# Side chains at the interface of a minibinder and lipoate-protein ligase A

The target was bacterial lipoate-protein ligase A: MKSWVENVTIKKYEDRSGLTGLKQGALVWTEVFLREVNRQSNTGILHFWPMDQTVILGMMDSQVAQLDKGLASIGQAGYSPIIRSLGGLAVVADEGILNVTLILPNPSGHKLDLRESYQVMVDLIAQALSDFPFEVVSGEVATSYCPGTYDLSIKGRKFAGLAQRIYQEAIAISAYISVSGNQVKRGQVVADFYAASFAPQAVSDRFPQVNPDSMANLSDLVGQALTVEDMKTRIERVLIENGSFLTTFYPSSDNMADFMAFGQTIKQSMEKYGI

The starting design was a 94-residue minibinder: MDEDALLSEEDIRLVIERNRPKIERYVQAYSEKQGFDDEQTEFLLALVLEILRTYGEHAKEDGKTVAEFEALMKEQLRDLFAGHDEVLALIARD

The two are predicted to dock like this:
């Protein structure tokens, strides 16, 4: 991690679009920030993007047998769906979920090994939790929602999932972190989405067999009242300790123009799925 | 609201709301220049409002007053539309 962030100016953006009805905004901002990092010298972005009562579907989730039934299940649970254009499967975002993306320049200008980029976020989160006497383990939790090689767990239960996107000489590494709230309900919402999408048949083996008990909130795993704001402060501290210069991101007219262009593309993509 | 008081979360909302006619004029003028339809214009308005709210949260973290935030917000609104001289000219007449 240190070699990626040392002497880099990292600009923080507190993205509220997911709280106020511009829910696709976080997805659009990721594309905007990738282009911004490519245009700037030695600059990164720390994107915090909370969402309220949202199920974020992956592109593969659009291929379930009865997507309309799955989407209805999400609505019945009191959630709204969005769909992301890049890899991964369904996750839940509501109060107590920390959504964070770190967008960094590629330090070598060479094609990056994706394992190195994921390791940046793994190290960031592990260092943010280093004051607790618990080991953060990286590895797939197969019965979690959106299972992946870089799932993060404590005591065998997943509390975070990671994703990444490369564009030219920039990389975005995202983490979904369950800090507090009702993680069992979140797990059940996703399990019910898949069940409804395939009913009366069994859920296809191409999709996760979600067991809500495989996942837990970080606050429960460490046994202390840990908040999303606490975790944000910890993440910022770790970046500063590793030599980053942390400041504030203010969108420019170019960023606004990029947002409008990518927002149209994402909106059109979601309309294909009735979202 | 007290203009010399430290900015609160509710003050951010109120300052943006009292400046909404000006914000809408920027958005409308830019949309006309770009040939945006009504849906694109509403999307742009939503974006601009979210950017200004985010400015407010940063200003609050920095210990700014209500008056300081409003001045900063108006400057940032102009900067968002920088390079679009026709838009800026229309707003300057107000």

The site had a largely hydrophobic centre, formed by target Leu22, Trp29, Pro251, Met256, Phe259 and Met260, beside a more polar strand and loop running from Lys12 to Thr20. Binder helix 2 lay across both, with Phe43, Leu44, Leu47 and Ile51 over the centre and Glu50, Thr54, His58 and Glu61 along the polar stretch.

All structures and outcomes here were computed, and experiments might show different effects on binding. Each mutant was made from, and compared with, the best design so far, called the template.

## Helix 2 and the hydrophobic centre

V48A, in binder helix 2, was predicted to weaken binding. Val48 had only grazed target Met256, and alanine made no lasting target contact. Other contacts shifted, and binder Ala82 lost its backbone hydrogen bond to target Ser253. The valine may therefore have helped to seat the helix, and it stayed in the template.

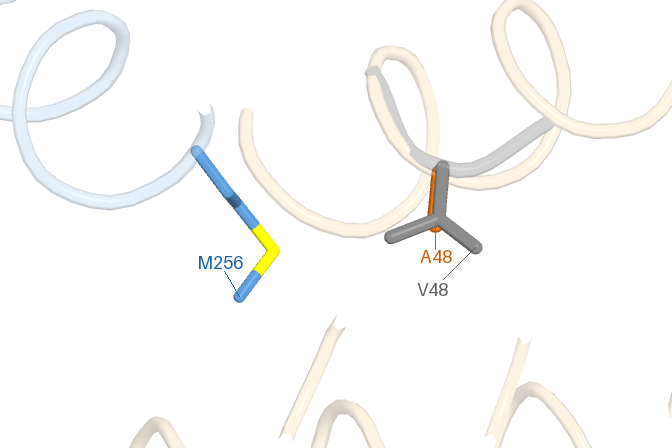
V48A is shown near target Met256, with the old side chain in gray, the new one in orange and the target in blue. The close-ups each come from a single predicted structure, whose polar contacts are dashed; some don't hold up in repeat predictions, and the text doesn't count them.

The double mutant L44I and L47F, also in helix 2, underperformed in silico. Ile44 still met target Met256 and Met260, while Phe47 kept Met256 and Phe259 and exchanged Met260 for Trp29. Further along the helix, binder Glu50 lost its hydrogen bond to target Thr20. Both replacements were hydrophobic, so altered shape was a plausible cause, but neither could be blamed individually.

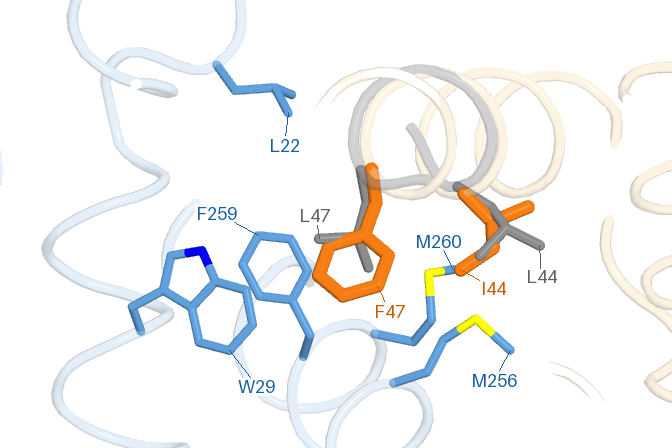
L44I and L47F are shown with target Leu22, Trp29, Met256, Phe259 and Met260.

Pairing E50R with I51K in the middle of helix 2 was predicted to be severely damaging. In the template, Glu50 had rested against target Ser17, Thr20 and Leu22, and Ile51 against target Trp29 and Pro251. The mutant could not be placed reliably on the target, so its contacts were unknown. Lysine on a nonpolar patch would probably pay to shed its water, although the long arginine could also have been responsible.

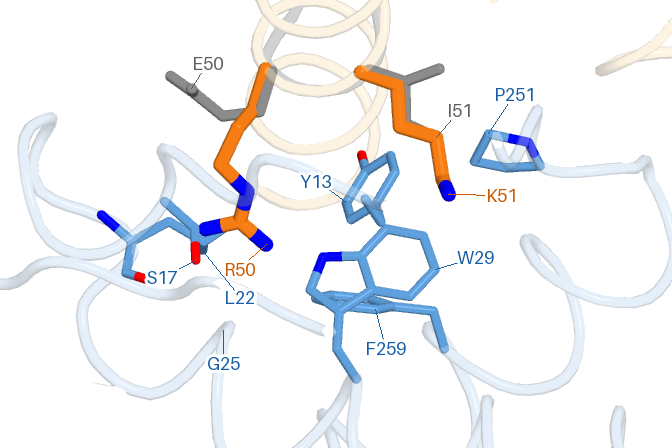
E50R and I51K are overlaid on the template's pose, near target Ser17, Leu22, Trp29 and Pro251.

A mutant carrying E9D in helix 1 and I51L in helix 2 came out behind in the prediction. Binder position 9 had no persistent target contact with either side chain. Leu51 touched target Trp29 and Pro251 as isoleucine had, but binder Leu47 lost target Met256 and binder Glu50 lost target Thr20. Moving the branch point of the side chain may have disturbed its neighbours, though an effect of E9D could not be excluded.

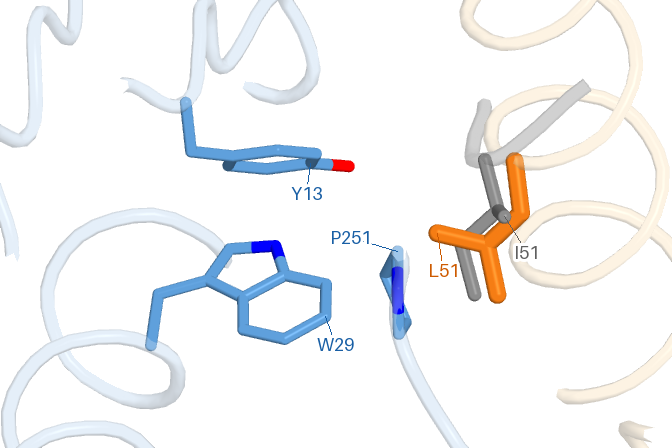
I51L is shown with target Tyr13, Trp29 and Pro251.

## The rim of the site

F36W, in the loop before helix 2, and Q40R, within that helix, were together predicted to be tolerated, with no clear gain. Trp36 lay against target Met260 as phenylalanine had, and Arg40, like glutamine, only brushed target Met260 and Gln264. The larger ring and the added charge found no new partners, and the template was kept.

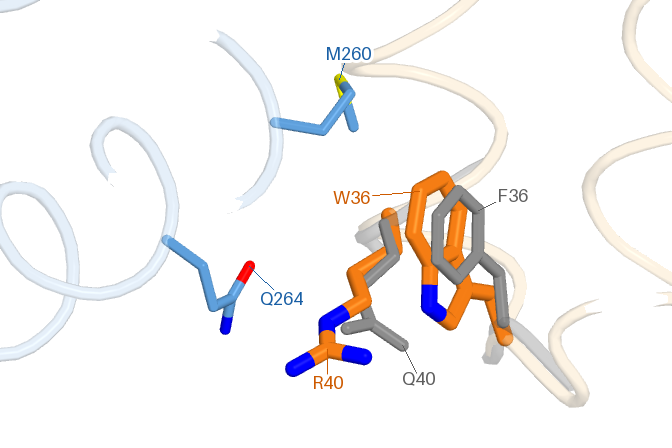
F36W and Q40R are shown beside target Met260 and Gln264.

On its own, E50K was predicted to weaken binding greatly. Lysine retained the glutamate's contacts with target Ser17, Thr20 and Leu22, including the hydrogen bond to Thr20, while binder Leu47 lost touch with target Met256. These contacts hardly explained so large an effect. One possibility was that a long, positive side chain was poorly suited to the neighbourhood of target Arg16, which would also fit the mutant containing E50R.

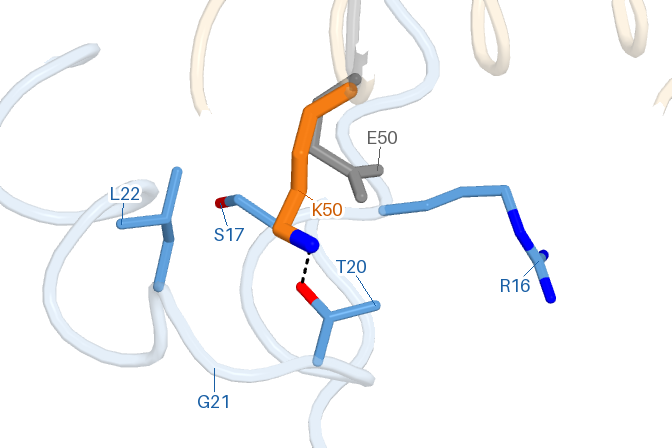
E50K is shown with target Arg16, Ser17, Thr20, Gly21 and Leu22.

E57D, late in helix 2, came out level with the template and was not carried forward. Glu57 had made only glancing contact with target Arg16, whereas aspartate formed a salt bridge with it. Ion pairs at a protein surface often yield little net benefit because water already solvates both charges well, and that may have applied here.

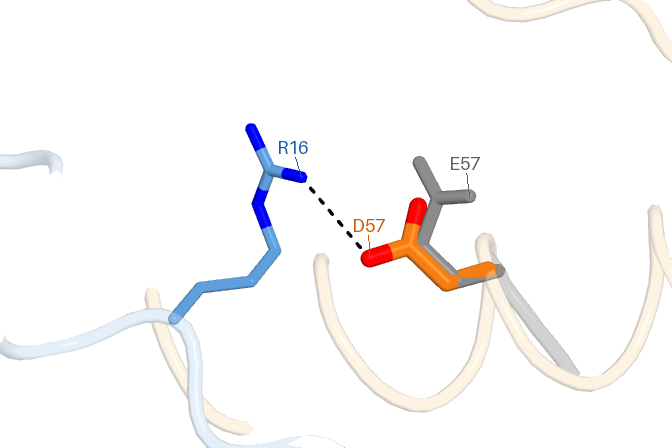
E57D is shown next to target Arg16.

## The methionine patch and the surrounding helices

With L44R, in helix 2, the design fell far behind in the prediction. Arginine still lay on target Met256 and Met260, but binder Tyr30 lost Met256, and contacts shifted along the polar stretch. The likely cost was a charged group on a nonpolar surface that leucine had matched well. A side chain could evidently keep its neighbours without suiting them.

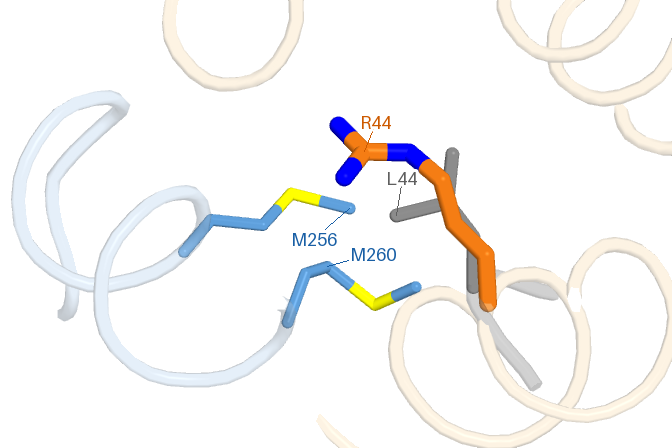
L44R is shown against target Met256 and Met260.

The L88Q mutant, altered in helix 4, outperformed the template in silico. Neither leucine nor glutamine engaged the target in any sustained way. Elsewhere, binder Leu80 gained contact with target Met256, and binder Ala82 lost its hydrogen bond to target Ser253. An indirect adjustment of helix 3 was possible, but the contacts did not establish a cause. This mutant became the template.

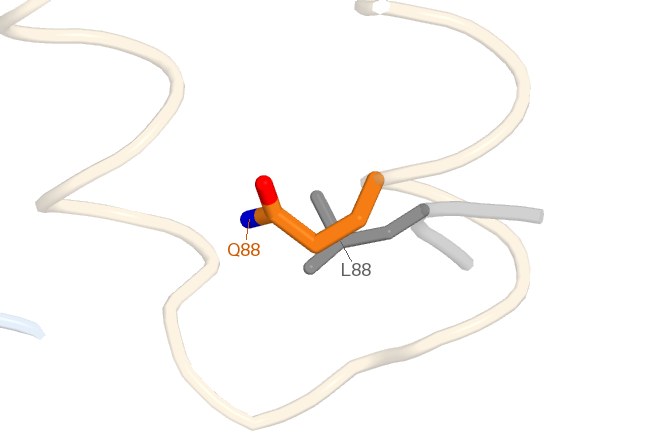
L88Q is shown, with no target residue near enough to be drawn.

Combining L47Y in helix 2 with Q76V in helix 3 was predicted to be highly damaging. In this template, Leu47 had steady contact only with target Phe259, and tyrosine added Trp29, Met256 and a hydrogen bond to the Met256 backbone. However, Val76 could not reproduce the hydrogen bond from Gln76 to the backbone of target Pro251, and binder Leu80 also lost that proline. A loosened helix 3 or a poorly accommodated tyrosine hydroxyl could each have accounted for the result.

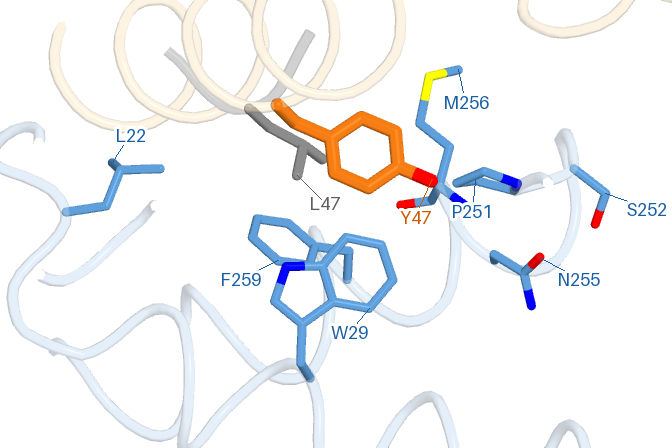
L47Y is shown among target residues including Trp29, Pro251, Met256 and Phe259.

L47W alone left predicted binding about the same. Tryptophan reached beyond target Phe259 to Trp29, Pro251 and Met256, while binder Leu80 lost Met256, perhaps offsetting the gain. Since the largest ring was accommodated, bulk alone seemed unlikely to explain the double mutants containing Phe47 or Tyr47. The template kept leucine.

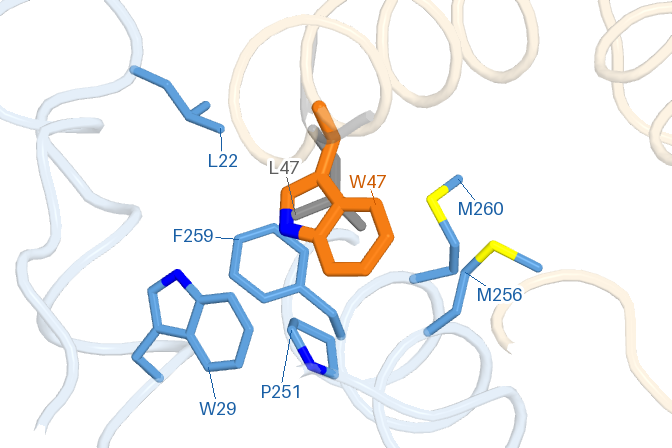
L47W is shown with target Leu22, Trp29, Pro251, Met256, Phe259 and Met260.

## The polar stretch and target Tyr250

E50S was predicted to strengthen binding. In the template, Glu50 had hydrogen-bonded to target Thr20 and the backbone of Arg16 and Ser17, but it also sat near the negative charge of target Asp15. Serine simply rested on Ser17. Meanwhile, binder Thr54 gained a hydrogen bond to the target Arg16 backbone, and binder Leu47 and Glu57 picked up target Met260 and Glu14, respectively. The shorter side chain may have let the helix settle more closely, with relief of repulsion possibly contributing. Ser50 joined Gln88 in the template.

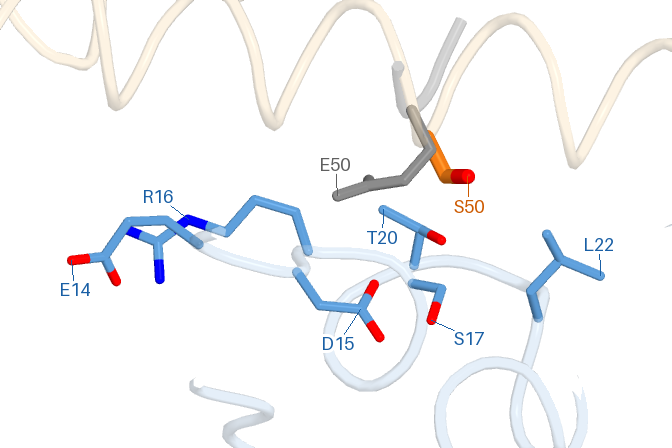
E50S is shown with target Glu14, Asp15, Arg16, Ser17, Thr20 and Leu22.

Y55L and E57V, made together in helix 2, came out ahead in the prediction. Leu55 kept the tyrosine's contact with target Tyr250 but not with Pro251. Val57 still lay against target Glu14 and Arg16, without the salt bridge that Glu57 had made to Arg16 in this template. Binder Asp79 also gained a backbone-to-backbone hydrogen bond with target Ser253. Removing a negative charge beside target Glu14 may have helped, but the two mutations were not separated. Both were carried forward.

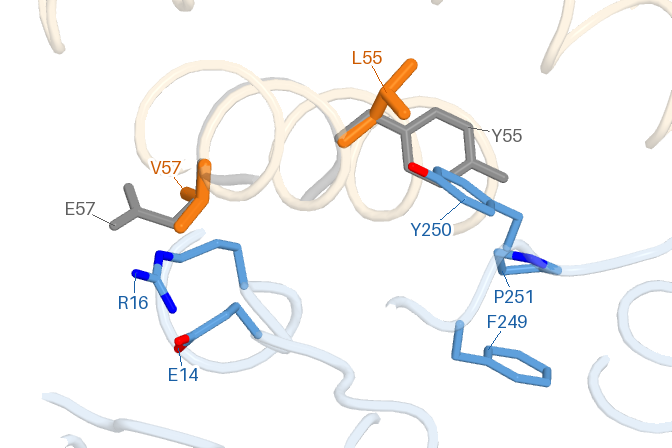
Y55L and E57V are shown with target Glu14, Arg16, Phe249, Tyr250 and Pro251.

S50D made no appreciable difference in silico, so serine stayed. Aspartate kept the contact with target Ser17 and added a hydrogen bond to target Thr20. Because a short acidic residue matched serine, the drawback of glutamate at this position probably involved its length rather than its charge alone.

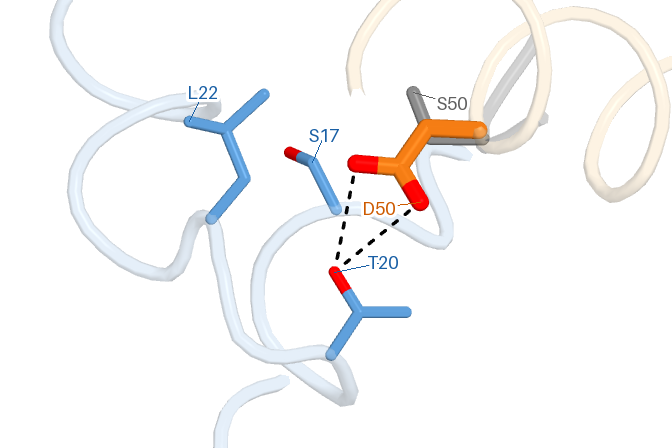
S50D is shown beside target Ser17, Thr20 and Leu22.

The S50T mutant performed on a par with the template in the prediction and was not adopted. Threonine touched target Arg16, Thr20 and Leu22 as well as Ser17, and hydrogen-bonded to Thr20, but binder Thr54 lost its hydrogen bond to the backbone of target Glu14. The gains and the loss may have cancelled, leaving the short polar residues roughly interchangeable here.

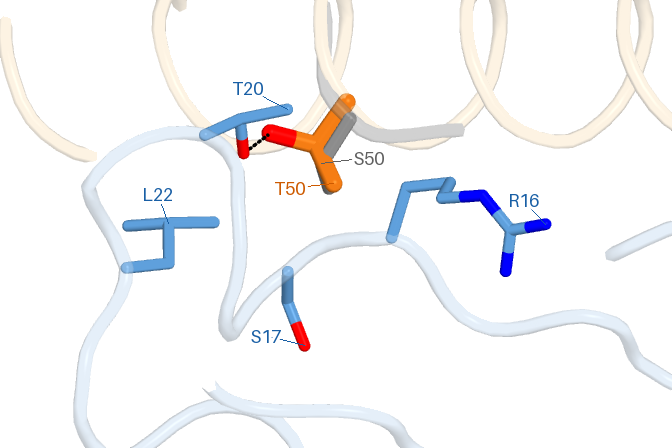
S50T is shown with target Arg16, Ser17, Thr20 and Leu22.

L55K, in helix 2, was predicted to be tolerated without advantage, and leucine was retained. Both side chains lay against target Tyr250. Lysine could presumably offer its hydrocarbon stem to the ring while leaving its charge in water, which suggested a more forgiving setting than that of binder position 44.

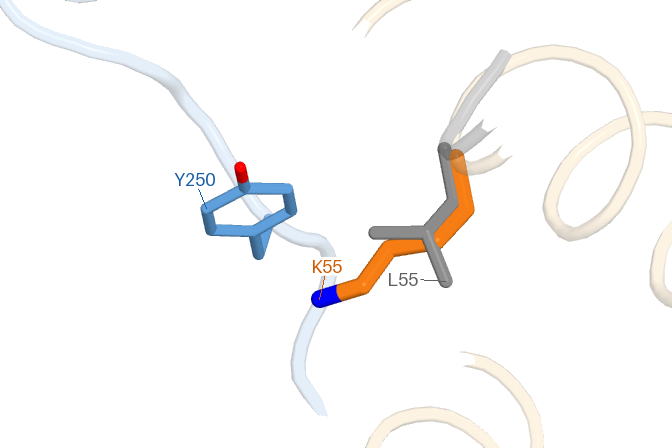
L55K is shown next to target Tyr250.

## The interface as a whole

The best design carried E50S, Y55L, E57V and L88Q, and it came out far ahead of the starting design in the prediction, with a confidently modelled interface.

Its sequence was: MDEDALLSEEDIRLVIERNRPKIERYVQAYSEKQGFDDEQTEFLLALVLSILRTLGVHAKEDGKTVAEFEALMKEQLRDLFAGHDEVQALIARD

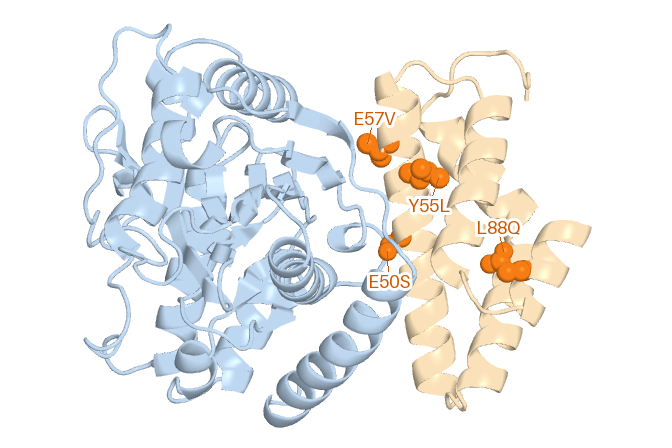
The whole final complex is shown with the target in pale blue, the binder in pale orange and the side chains that differ from the start as orange spheres.

The predictions favored a hydrophobic face on binder helix 2, with Phe43, Leu44, Leu47 and Ile51 covering the target's nonpolar centre and Val48 alongside. Position 47 accepted tryptophan as readily as leucine. Binder Thr54 and His58 hydrogen-bonded to the target backbone, and binder Glu39 and Glu61 paired with target Lys267 and Lys12, although these residues, like Phe43, were never varied. Gln76, Asp79, Leu80 and Phe81 of binder helix 3 added contacts between target Pro251 and Met256.

Toward the polar stretch, the predictions favored a short polar side chain at binder position 50, whether serine, threonine or aspartate. They also favored Val57 together with leucine or lysine at position 55 and, away from the interface, glutamine at position 88. The changes to avoid were a long positive side chain at position 50, arginine at 44 and alanine at 48. Replacing Ile51 or Gln76, or introducing Ile44, Phe47 or Tyr47, looked risky on the evidence of double mutants only. Added hydrogen bonds or salt bridges at the rim were not enough by themselves to improve predicted binding.